Scientist: A leucine in a target loop, right after a proline, marks this site on thioredoxin from a Candidatus Saccharibacteria bacterium.

The target sequence is: MKLVILYRPLSEHGSKTEEFMREYRRIYPESKIEVIEIDTREGMAMASLYDVVQYPAILALRTDGSVADIWQGDNFPLMQEVLATTRT

The starting nanobody is: QVKLQESGGGLVQPGGSLRLSCASSVPISSFNAMGWYRQAPGKQRELVAGIRRNGATVYADSVKGRFTISRDDAKNTVFLQMNSLTTEDTAVYYCNAILIPNYILDDYWGQGTQVTVSS

Computed backbone of the complex, before any changes:
């Protein structure tokens, strides 16, 4: 299980996303978090692939690349929700 | 090694102006975004202004219309022009830079510069 985070750095919601990532890594220092800026070719392709239409977006992906869970827009998850998902 | 150095802080009267500078040891065009945070005693650190590589900007509601963030890639420097200052703007101001190499977020901070607005 890994997290992929699609967001805009230092935007209206970007600072909250950065604080979330800082805390997640502190609690789970060996975790795999991939960060992708939305306004890149790869960010736009990822958003299209997973039908992401609101930012920030947090995707919990299984090792086979399937989606375990997705949070996007104003539905910013609690750390507990993300940690529970990554244990599966 | 990335180093960020703030300058331009100091003591100013209400209604005054200051211009903060953040000089980078590496080209600022390499960062995905740069910005300014501030922290007053006993308060949480808050975003003041940000500028992304594509030139898009963001401002906290409390500073909109008074503060302007800008960048000069040739000087490797980001600026914060602060006008119409009030005592509520008193804080340590920190330069921040975001770099995302190979899907990993790298987060860089200056040491901070004190801004004091007092009559």
């Amino acid at each position: 299980m890994k997290l992929v985070i699609l967001y805009r750095p230092l935007s209206e919601h970007g600072s909250k996303t950065e604080e979330f990532m800082r805390e997640y890594r502190r609690i789970y220092p060996e975790s795999k978090i991939e960060v992708i800026e939305i306004d890149t070719r790869e960010g736009m392709a990822m958003a299209s692939l997973y039908d992401v239409v609101q930012y920030p977006a947090i995707l919990a992906l299984r090792t086979d690349g399937s989606v375990a869970d997705i949070w996007q827009g104003d539905n910013f998850p609690l750390m507990q929700e993300v940690l529970a998902t990554t244990r599966t | 090694q990335v180093k960020l150095q703030e300058s331009g802080g100091g003591l100013v009267q209400p209604g005054g102006s200051l211009r903060l500078s953040c000089a980078s040891s590496v080209p600022i065009s390499s960062f995905n975004a740069m910005g300014w945070y501030r922290q007053a005693p006993g308060k949480q650190r808050e975003l003041v202004a940000g500028i992304r590589r594509n030139g898009a900007t963001v401002y906290a509601d409390s500073v909109k219309g008074r503060f302007t963030i800008s960048r000069d890639d040739a000087k490797n420097t980001v600026f914060l022009q602060m006008n119409s200052l009030t005592t509520e703007d008193t804080a340590v101001y920190y330069c921040n830079a975001i770099l995302i190499p190979n899907y990993i977020l790298d987060d860089y901070w200056g040491q901070g510069t004190q801004v004091t607005v007092s009559s």

How do they meet?

Colleague: The structures and binding effects here are all inferred by computation, not observed. Numbering runs sequentially along each chain, not by an antibody scheme. That leucine is the target's Leu10, contacted by the binder's Ala33, Tyr37 and Ile98. In CDR3, the binder's Tyr103 makes a backbone hydrogen bond with Val35 in a target strand.

Scientist: If the I28V/R52K/V58T mutant were made, would it lose grip on the target?

Colleague: Yes, its predicted grip loosens, so the starting design remains the incumbent. In CDR2, Lys52 trades arginine's packing against target Arg8 and Pro9 for salt bridges to Glu37 and Asp39, while lying near the positive Arg8. Binder Thr58 gives up target Ser11 and only grazes Leu10. Binder position 28 makes no lasting contact either way. Lost packing may outweigh the new bridges, but no single substitution can be blamed.

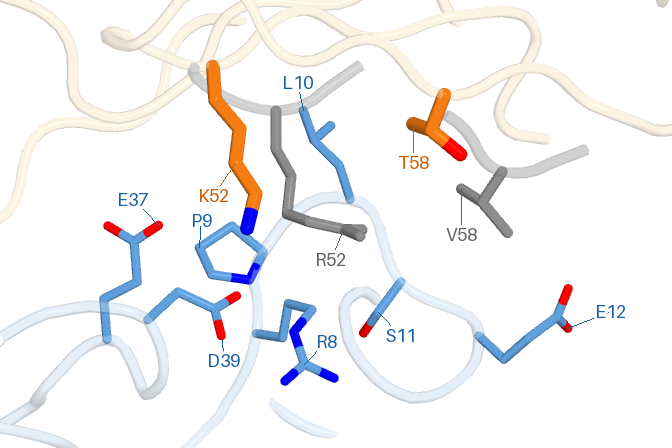
R52K/V58T near target Arg8, Pro9, Ser11, Glu37 and Asp39, with old side chains gray, new ones orange and target residues blue. Throughout, dashed lines are the polar contacts of just the one model drawn; the description keeps to bonds found in a majority of the models.

Scientist: If G50A went into the binder, would the complex be more or less stable?

Colleague: About equally stable, by prediction, so it is not kept. The added methyl in CDR2 turns a glancing touch on target Leu10 into packing, but binder Tyr103 loses target Glu42, perhaps offsetting the gain.

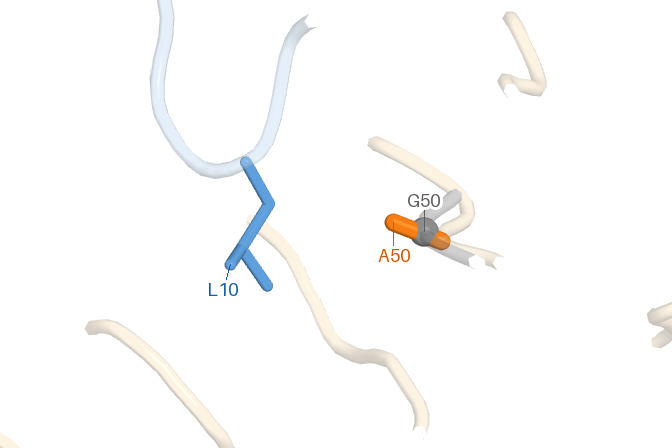
G50A beside target Leu10.

Scientist: Assume L105F were introduced. Is binding predicted to drop?

Colleague: No, it's predicted to rise, and this mutant becomes the incumbent. In CDR3, leucine lies against target Tyr7 and Met21, whereas phenylalanine spreads across Glu18, Met21, Arg22 and Arg25. The binder's Asp106 and Asp107 also gain salt bridges to target Arg25. The broad ring probably covers the hydrocarbon parts of these long side chains better.

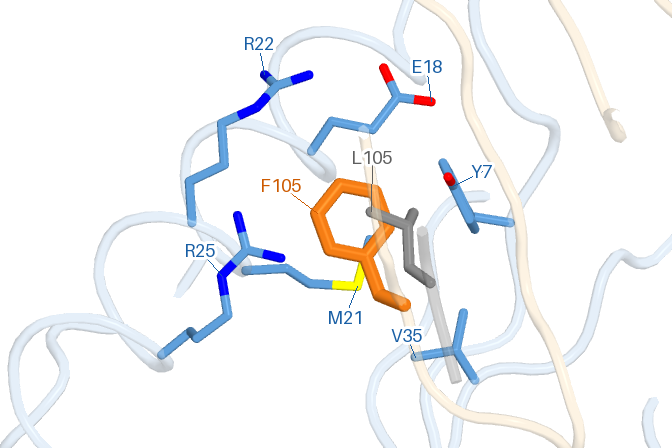
L105F among target Tyr7, Glu18, Met21, Arg22 and Arg25.

Scientist: Hypothetically, would N54S/Y103G/F105L make binding worse or better?

Colleague: Worse, as modelled, and the incumbent stays. Binder Gly103 keeps the backbone bond to target Val35 but has no side chain to lay against Glu34 and Ile36. Binder Leu105 retreats to target Tyr7, and the bridges to Arg25 disappear. Binder position 54 has no stable contact before or after. Losing either ring could account for the decline.

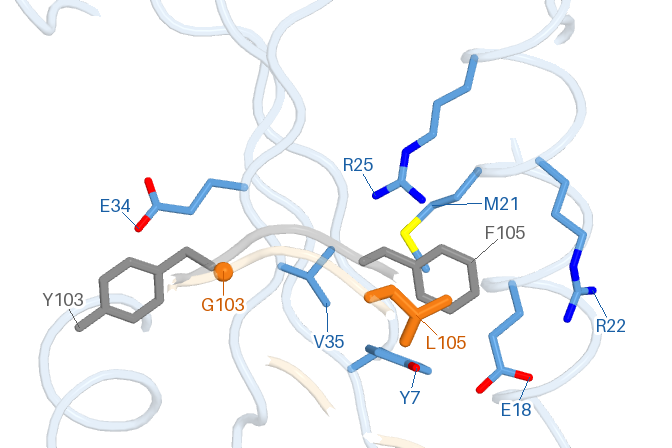
Y103G/F105L with target Tyr7, Met21, Arg25, Glu34 and Val35.

Scientist: Would a G35L mutant lose grip?

Colleague: Yes, its computed grip loosens greatly. Gly35 in CDR1 only brushes target Leu10, and leucine packs against it. However, binder Ala33 loses target Pro9, and framework Arg45 loses its salt bridge to target Glu19. The extra bulk may push neighbouring contacts apart.

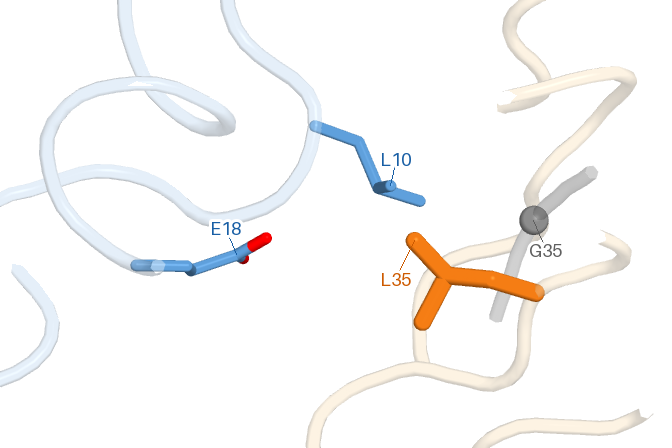
G35L with target Leu10 and Glu18.

Scientist: With R52L/V58I/Y103H, would the complex be more or less stable?

Colleague: Less stable, in the prediction. Binder Leu52 still lies against target Arg8 and Pro9 but lacks arginine's hydrogen bond to the Leu10 backbone. Binder Ile58 trades target Glu12 for Leu10, and binder His103 keeps tyrosine's strand contacts while adding a hydrogen bond to target Glu42. These mixed changes don't clearly explain the decline.

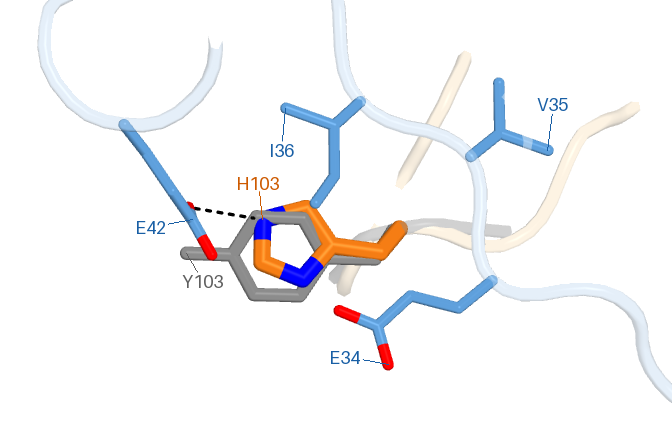
Y103H beside target Glu34, Val35, Ile36 and Glu42.

Scientist: Assume G35D were introduced. Is binding predicted to drop?

Colleague: Yes, it's predicted to drop sharply. Where glycine skims target Leu10, aspartate forms a salt bridge with target Arg22 in a shifted pose. Binder Ala33 leaves target Pro9 and Leu10, and binder Asn32 loses its hydrogen bond to target Glu37. A larger, charged residue probably cannot be accommodated beside that leucine.

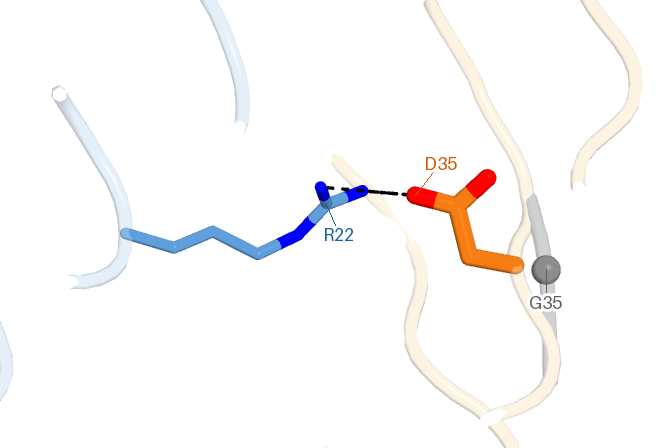
G35D and target Arg22, with the old binder laid onto the new pose.

Scientist: Would I98Y make this binder worse or better?

Colleague: Better, by prediction, so it joins L105F in the incumbent. Ile98 in CDR3 contacts target Leu10 and Glu18. Tyrosine rests against target Pro9, Leu10 and Glu37 and hydrogen-bonds to that glutamate. Binder Arg52 gains a bridge to the same glutamate and framework Leu47 reaches the target loop, although binder Ala33 loses its packing there. A ring tipped with a hydroxyl seems suited to a nonpolar patch bordered by an acid.

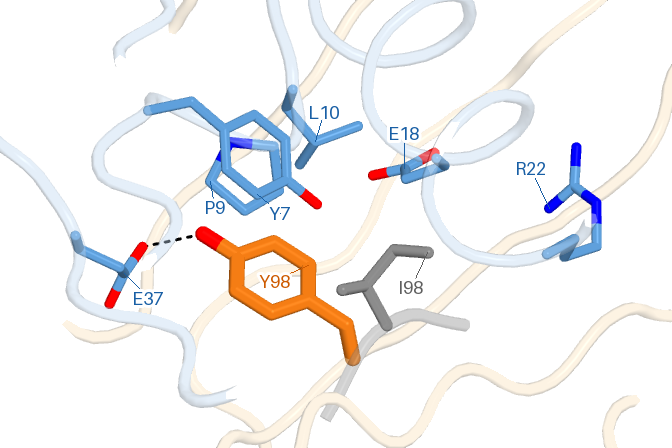
I98Y among target Pro9, Leu10, Glu18 and Glu37.

Scientist: If the N32T mutant were made, would it lose grip?

Colleague: Yes, its expected grip loosens severely. Asn32 in CDR1 hydrogen-bonds to target Glu37, and with threonine the binder cannot be placed reliably. The shorter, branched side chain might miss that partner or disturb its own loop, but there are no trustworthy new contacts to tell us.

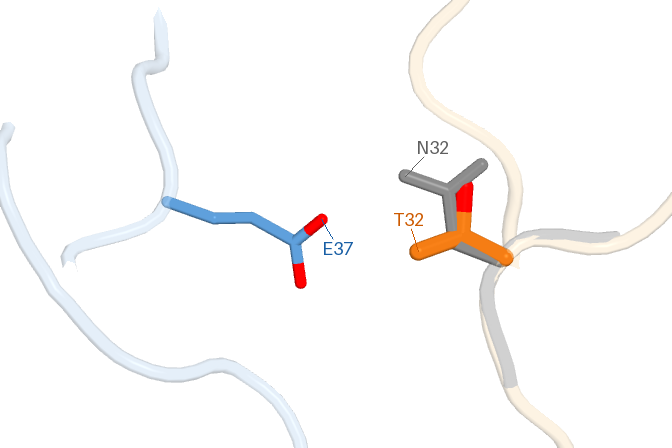
N32T near target Glu37, with the mutant laid onto the earlier design's pose.

Scientist: If Y98L went in, would the complex be more or less stable?

Colleague: Far less stable, as computed. Leucine still covers target Pro9 and Leu10 and reaches Glu18, but the packing and hydrogen bond with Glu37 are gone. The binder's Arg52 and Ile100 lose that glutamate too. Like isoleucine before it, leucine apparently supplies only the nonpolar part of what tyrosine offers.

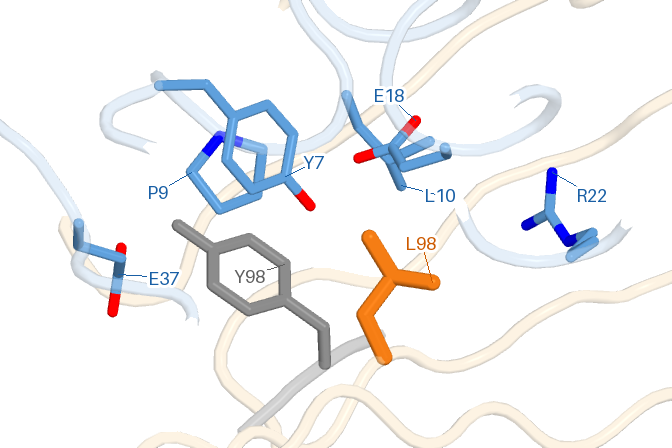
Y98L with target Pro9, Leu10, Glu18 and Glu37.

Scientist: Suppose G35L/R52D/F105M were introduced. Is binding predicted to drop?

Colleague: Yes, a steep drop is predicted, and no dependable arrangement emerges. In the incumbent, binder Gly35 sits by target Leu10, binder Arg52 bridges to target Glu37, and binder Phe105 now covers target Pro9, Glu18, Met21 and Val35. Aspartate could repel the glutamate, and methionine lacks the ring. G35L is already damaging alone, though the shares here cannot be separated.

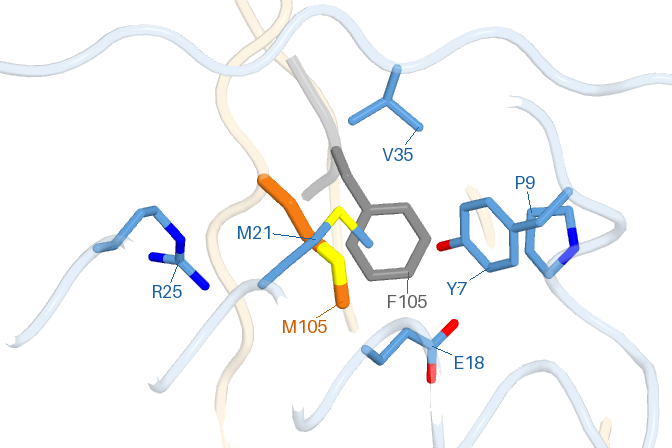
F105M with target Pro9, Glu18, Met21 and Val35.

Scientist: Hypothetically, would Y103P make binding worse or better?

Colleague: Much worse, in the model. Binder Tyr103 lies against target Glu34, Ile36 and Glu42, with hydrogen bonds to Glu42 and the Val35 backbone. The mutant has no convincing placement. Proline lacks an amide hydrogen and constrains the backbone, so it plausibly disrupts the pairing with that strand.

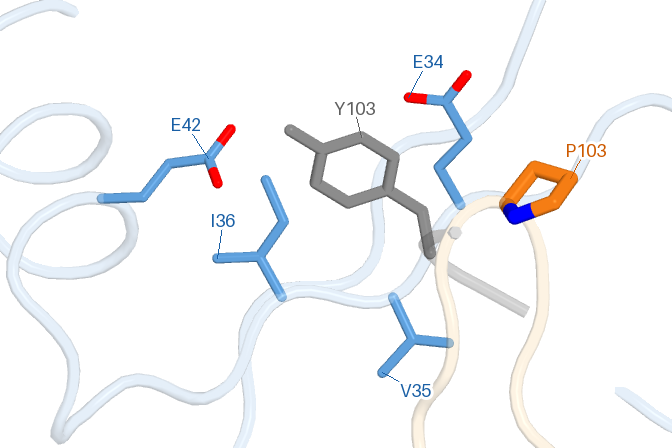
Y103P near target Glu34, Val35, Ile36 and Glu42, with the mutant laid onto the earlier design's pose.

Scientist: Would a G35M mutant lose its hold?

Colleague: Yes, its predicted hold weakens drastically. Methionine replaces the glycine that just reaches target Leu10, and the binder's position becomes uncertain. Flexible, branched and charged replacements all fare badly here, which suggests a shortage of room.

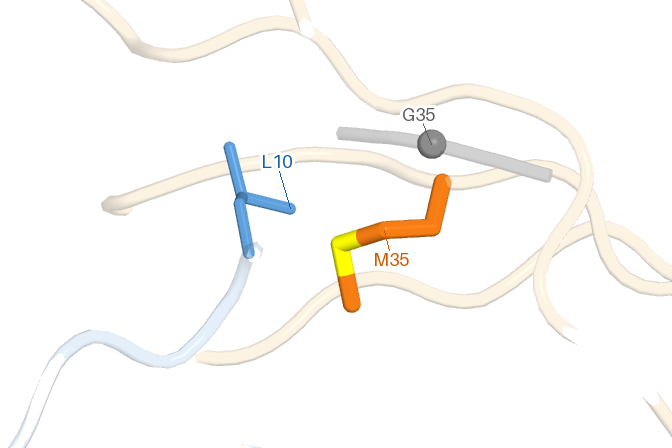
G35M beside target Leu10.

Scientist: With Y103K, would the complex be more or less stable?

Colleague: About equally stable, as modelled, so the incumbent keeps tyrosine. Lysine preserves the backbone bond to target Val35 and forms salt bridges with Glu34 and Glu42, but gives up Ile36. Charge pairing seems to compensate for the lost ring packing.

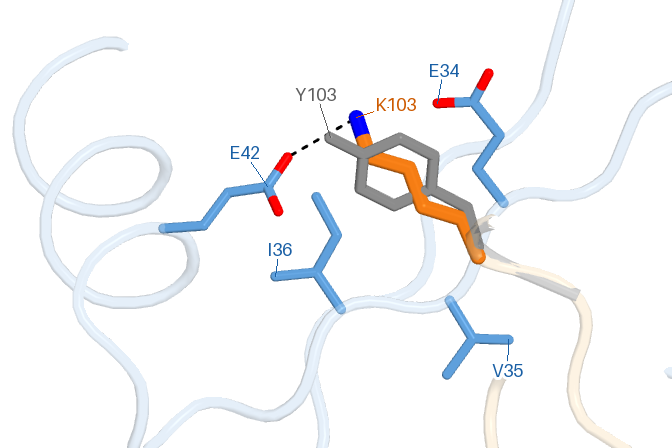
Y103K with target Glu34, Val35, Ile36 and Glu42.

Scientist: Assume A33L were introduced. Is binding predicted to drop?

Colleague: Yes, it's predicted to fall a long way. Ala33 in CDR1 now touches target Leu10 only lightly, yet leucine leaves the complex without a reliable structure. As at binder position 35, a light contact may not mean there is space to fill.

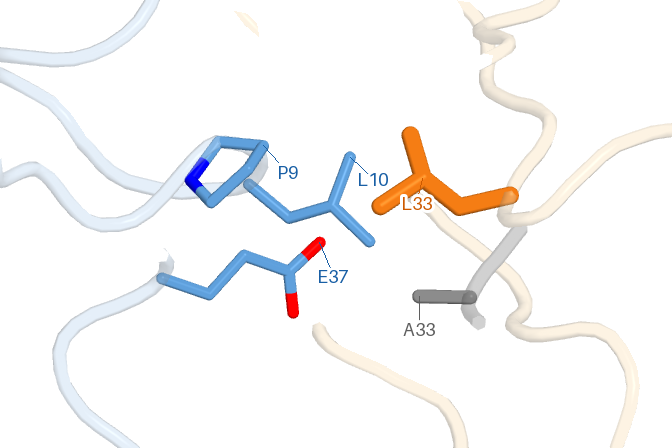
A33L near target Pro9, Leu10 and Glu37.

Scientist: Would R52Y/P101V/Y103R make this binder worse or better?

Colleague: Better, by prediction, and all three enter the incumbent. Binder Tyr52 settles against target Leu10, giving up arginine's bridge to Glu37 but also its proximity to the positive Arg8. Binder Arg103 bridges to target Glu34 and Glu42 while retaining Ile36 packing and the Val35 backbone bond, despite the target's Lys2 nearby. Binder position 101 makes no persistent contact either way, and binder Asn32 loses its bond to target Glu37. Better charge matching and coverage of Leu10 may both help, but no substitution is isolated.

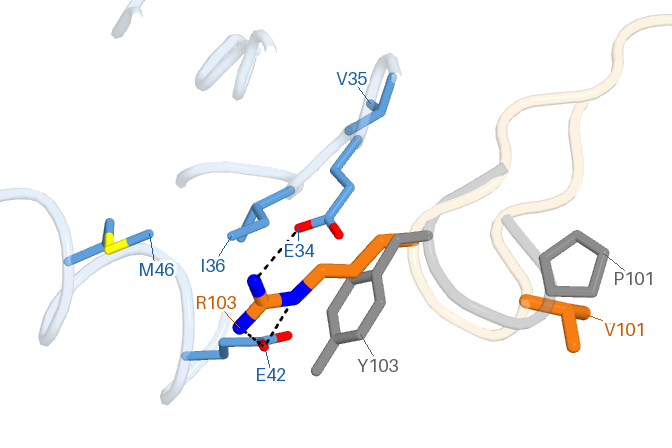
P101V/Y103R with target Glu34, Val35, Ile36, Glu42 and Met46.

Scientist: If the F105I mutant were made, would it lose grip?

Colleague: Yes, its modelled grip loosens. Phenylalanine spans target Pro9, Glu18 and Val35, whereas isoleucine keeps only Val35. As with leucine, a smaller aliphatic side chain appears to cover too little of this surface.

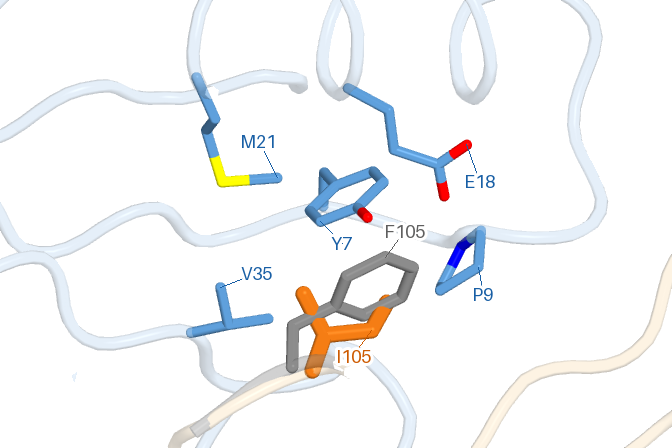
F105I among target Pro9, Glu18, Met21 and Val35.

Scientist: If M34F/Y52G/F105A went in, would the complex be more or less stable?

Colleague: Far less stable, as computed, with no credible binding geometry. Glycine removes the ring on target Leu10, and alanine removes the ring on target Pro9, Glu18 and Val35. Binder Met34 scarcely meets target Leu10, and enlarging it might disturb CDR1. Any of these could contribute.

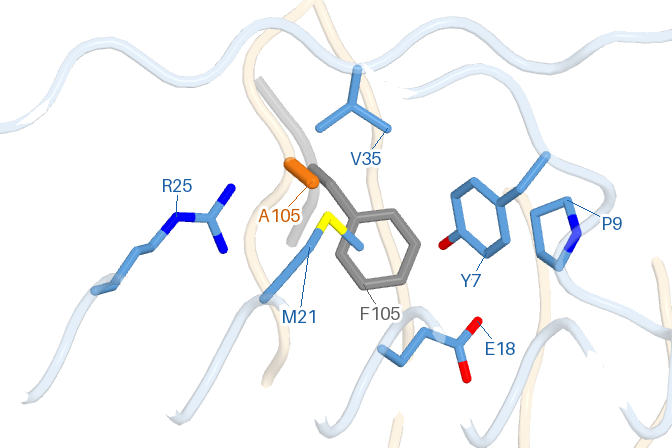
F105A with target Pro9, Glu18, Met21 and Val35.

Scientist: Which design comes out best overall?

Colleague: The one carrying R52Y/I98Y/P101V/Y103R/L105F. It is predicted to bind far better than the start, and its interface is modelled with confidence.

Its sequence is: QVKLQESGGGLVQPGGSLRLSCASSVPISSFNAMGWYRQAPGKQRELVAGIYRNGATVYADSVKGRFTISRDDAKNTVFLQMNSLTTEDTAVYYCNAYLIVNRIFDDYWGQGTQVTVSS

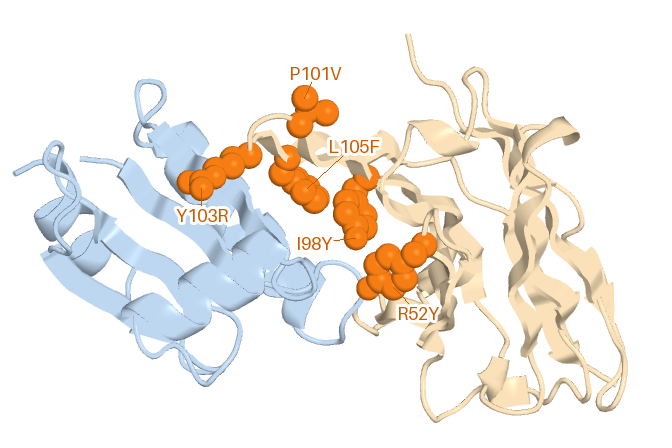
The whole final complex, with the target pale blue, the binder pale orange and side chains that differ from the start as orange spheres.

Scientist: So what does this target want from a binder?

Colleague: The predictions favor a largely nonpolar surround for target Leu10, supplied by the binder's Ala33, Leu47, Tyr52, Val58 and Tyr98. The clearest individual gains come from two aromatic residues in CDR3: Tyr98, which combines packing with a hydrogen bond to target Glu37, and Phe105, which covers more surface than leucine or isoleucine.

At binder position 103, they favor a backbone that can pair with target Val35 and a side chain that reaches target Glu34 and Glu42. Tyrosine and lysine do about equally well. Arginine there, like tyrosine at binder position 52, is supported only as part of a combination.

They also favor keeping the binder's Asn32, Ala33 and Gly35, although the asparagine's hydrogen bond is absent from the best design. The changes to avoid, on these predictions, are threonine at 32, bulk at 33 or 35, an acid at 35, proline at 103, and loss of the ring at 98 or 105.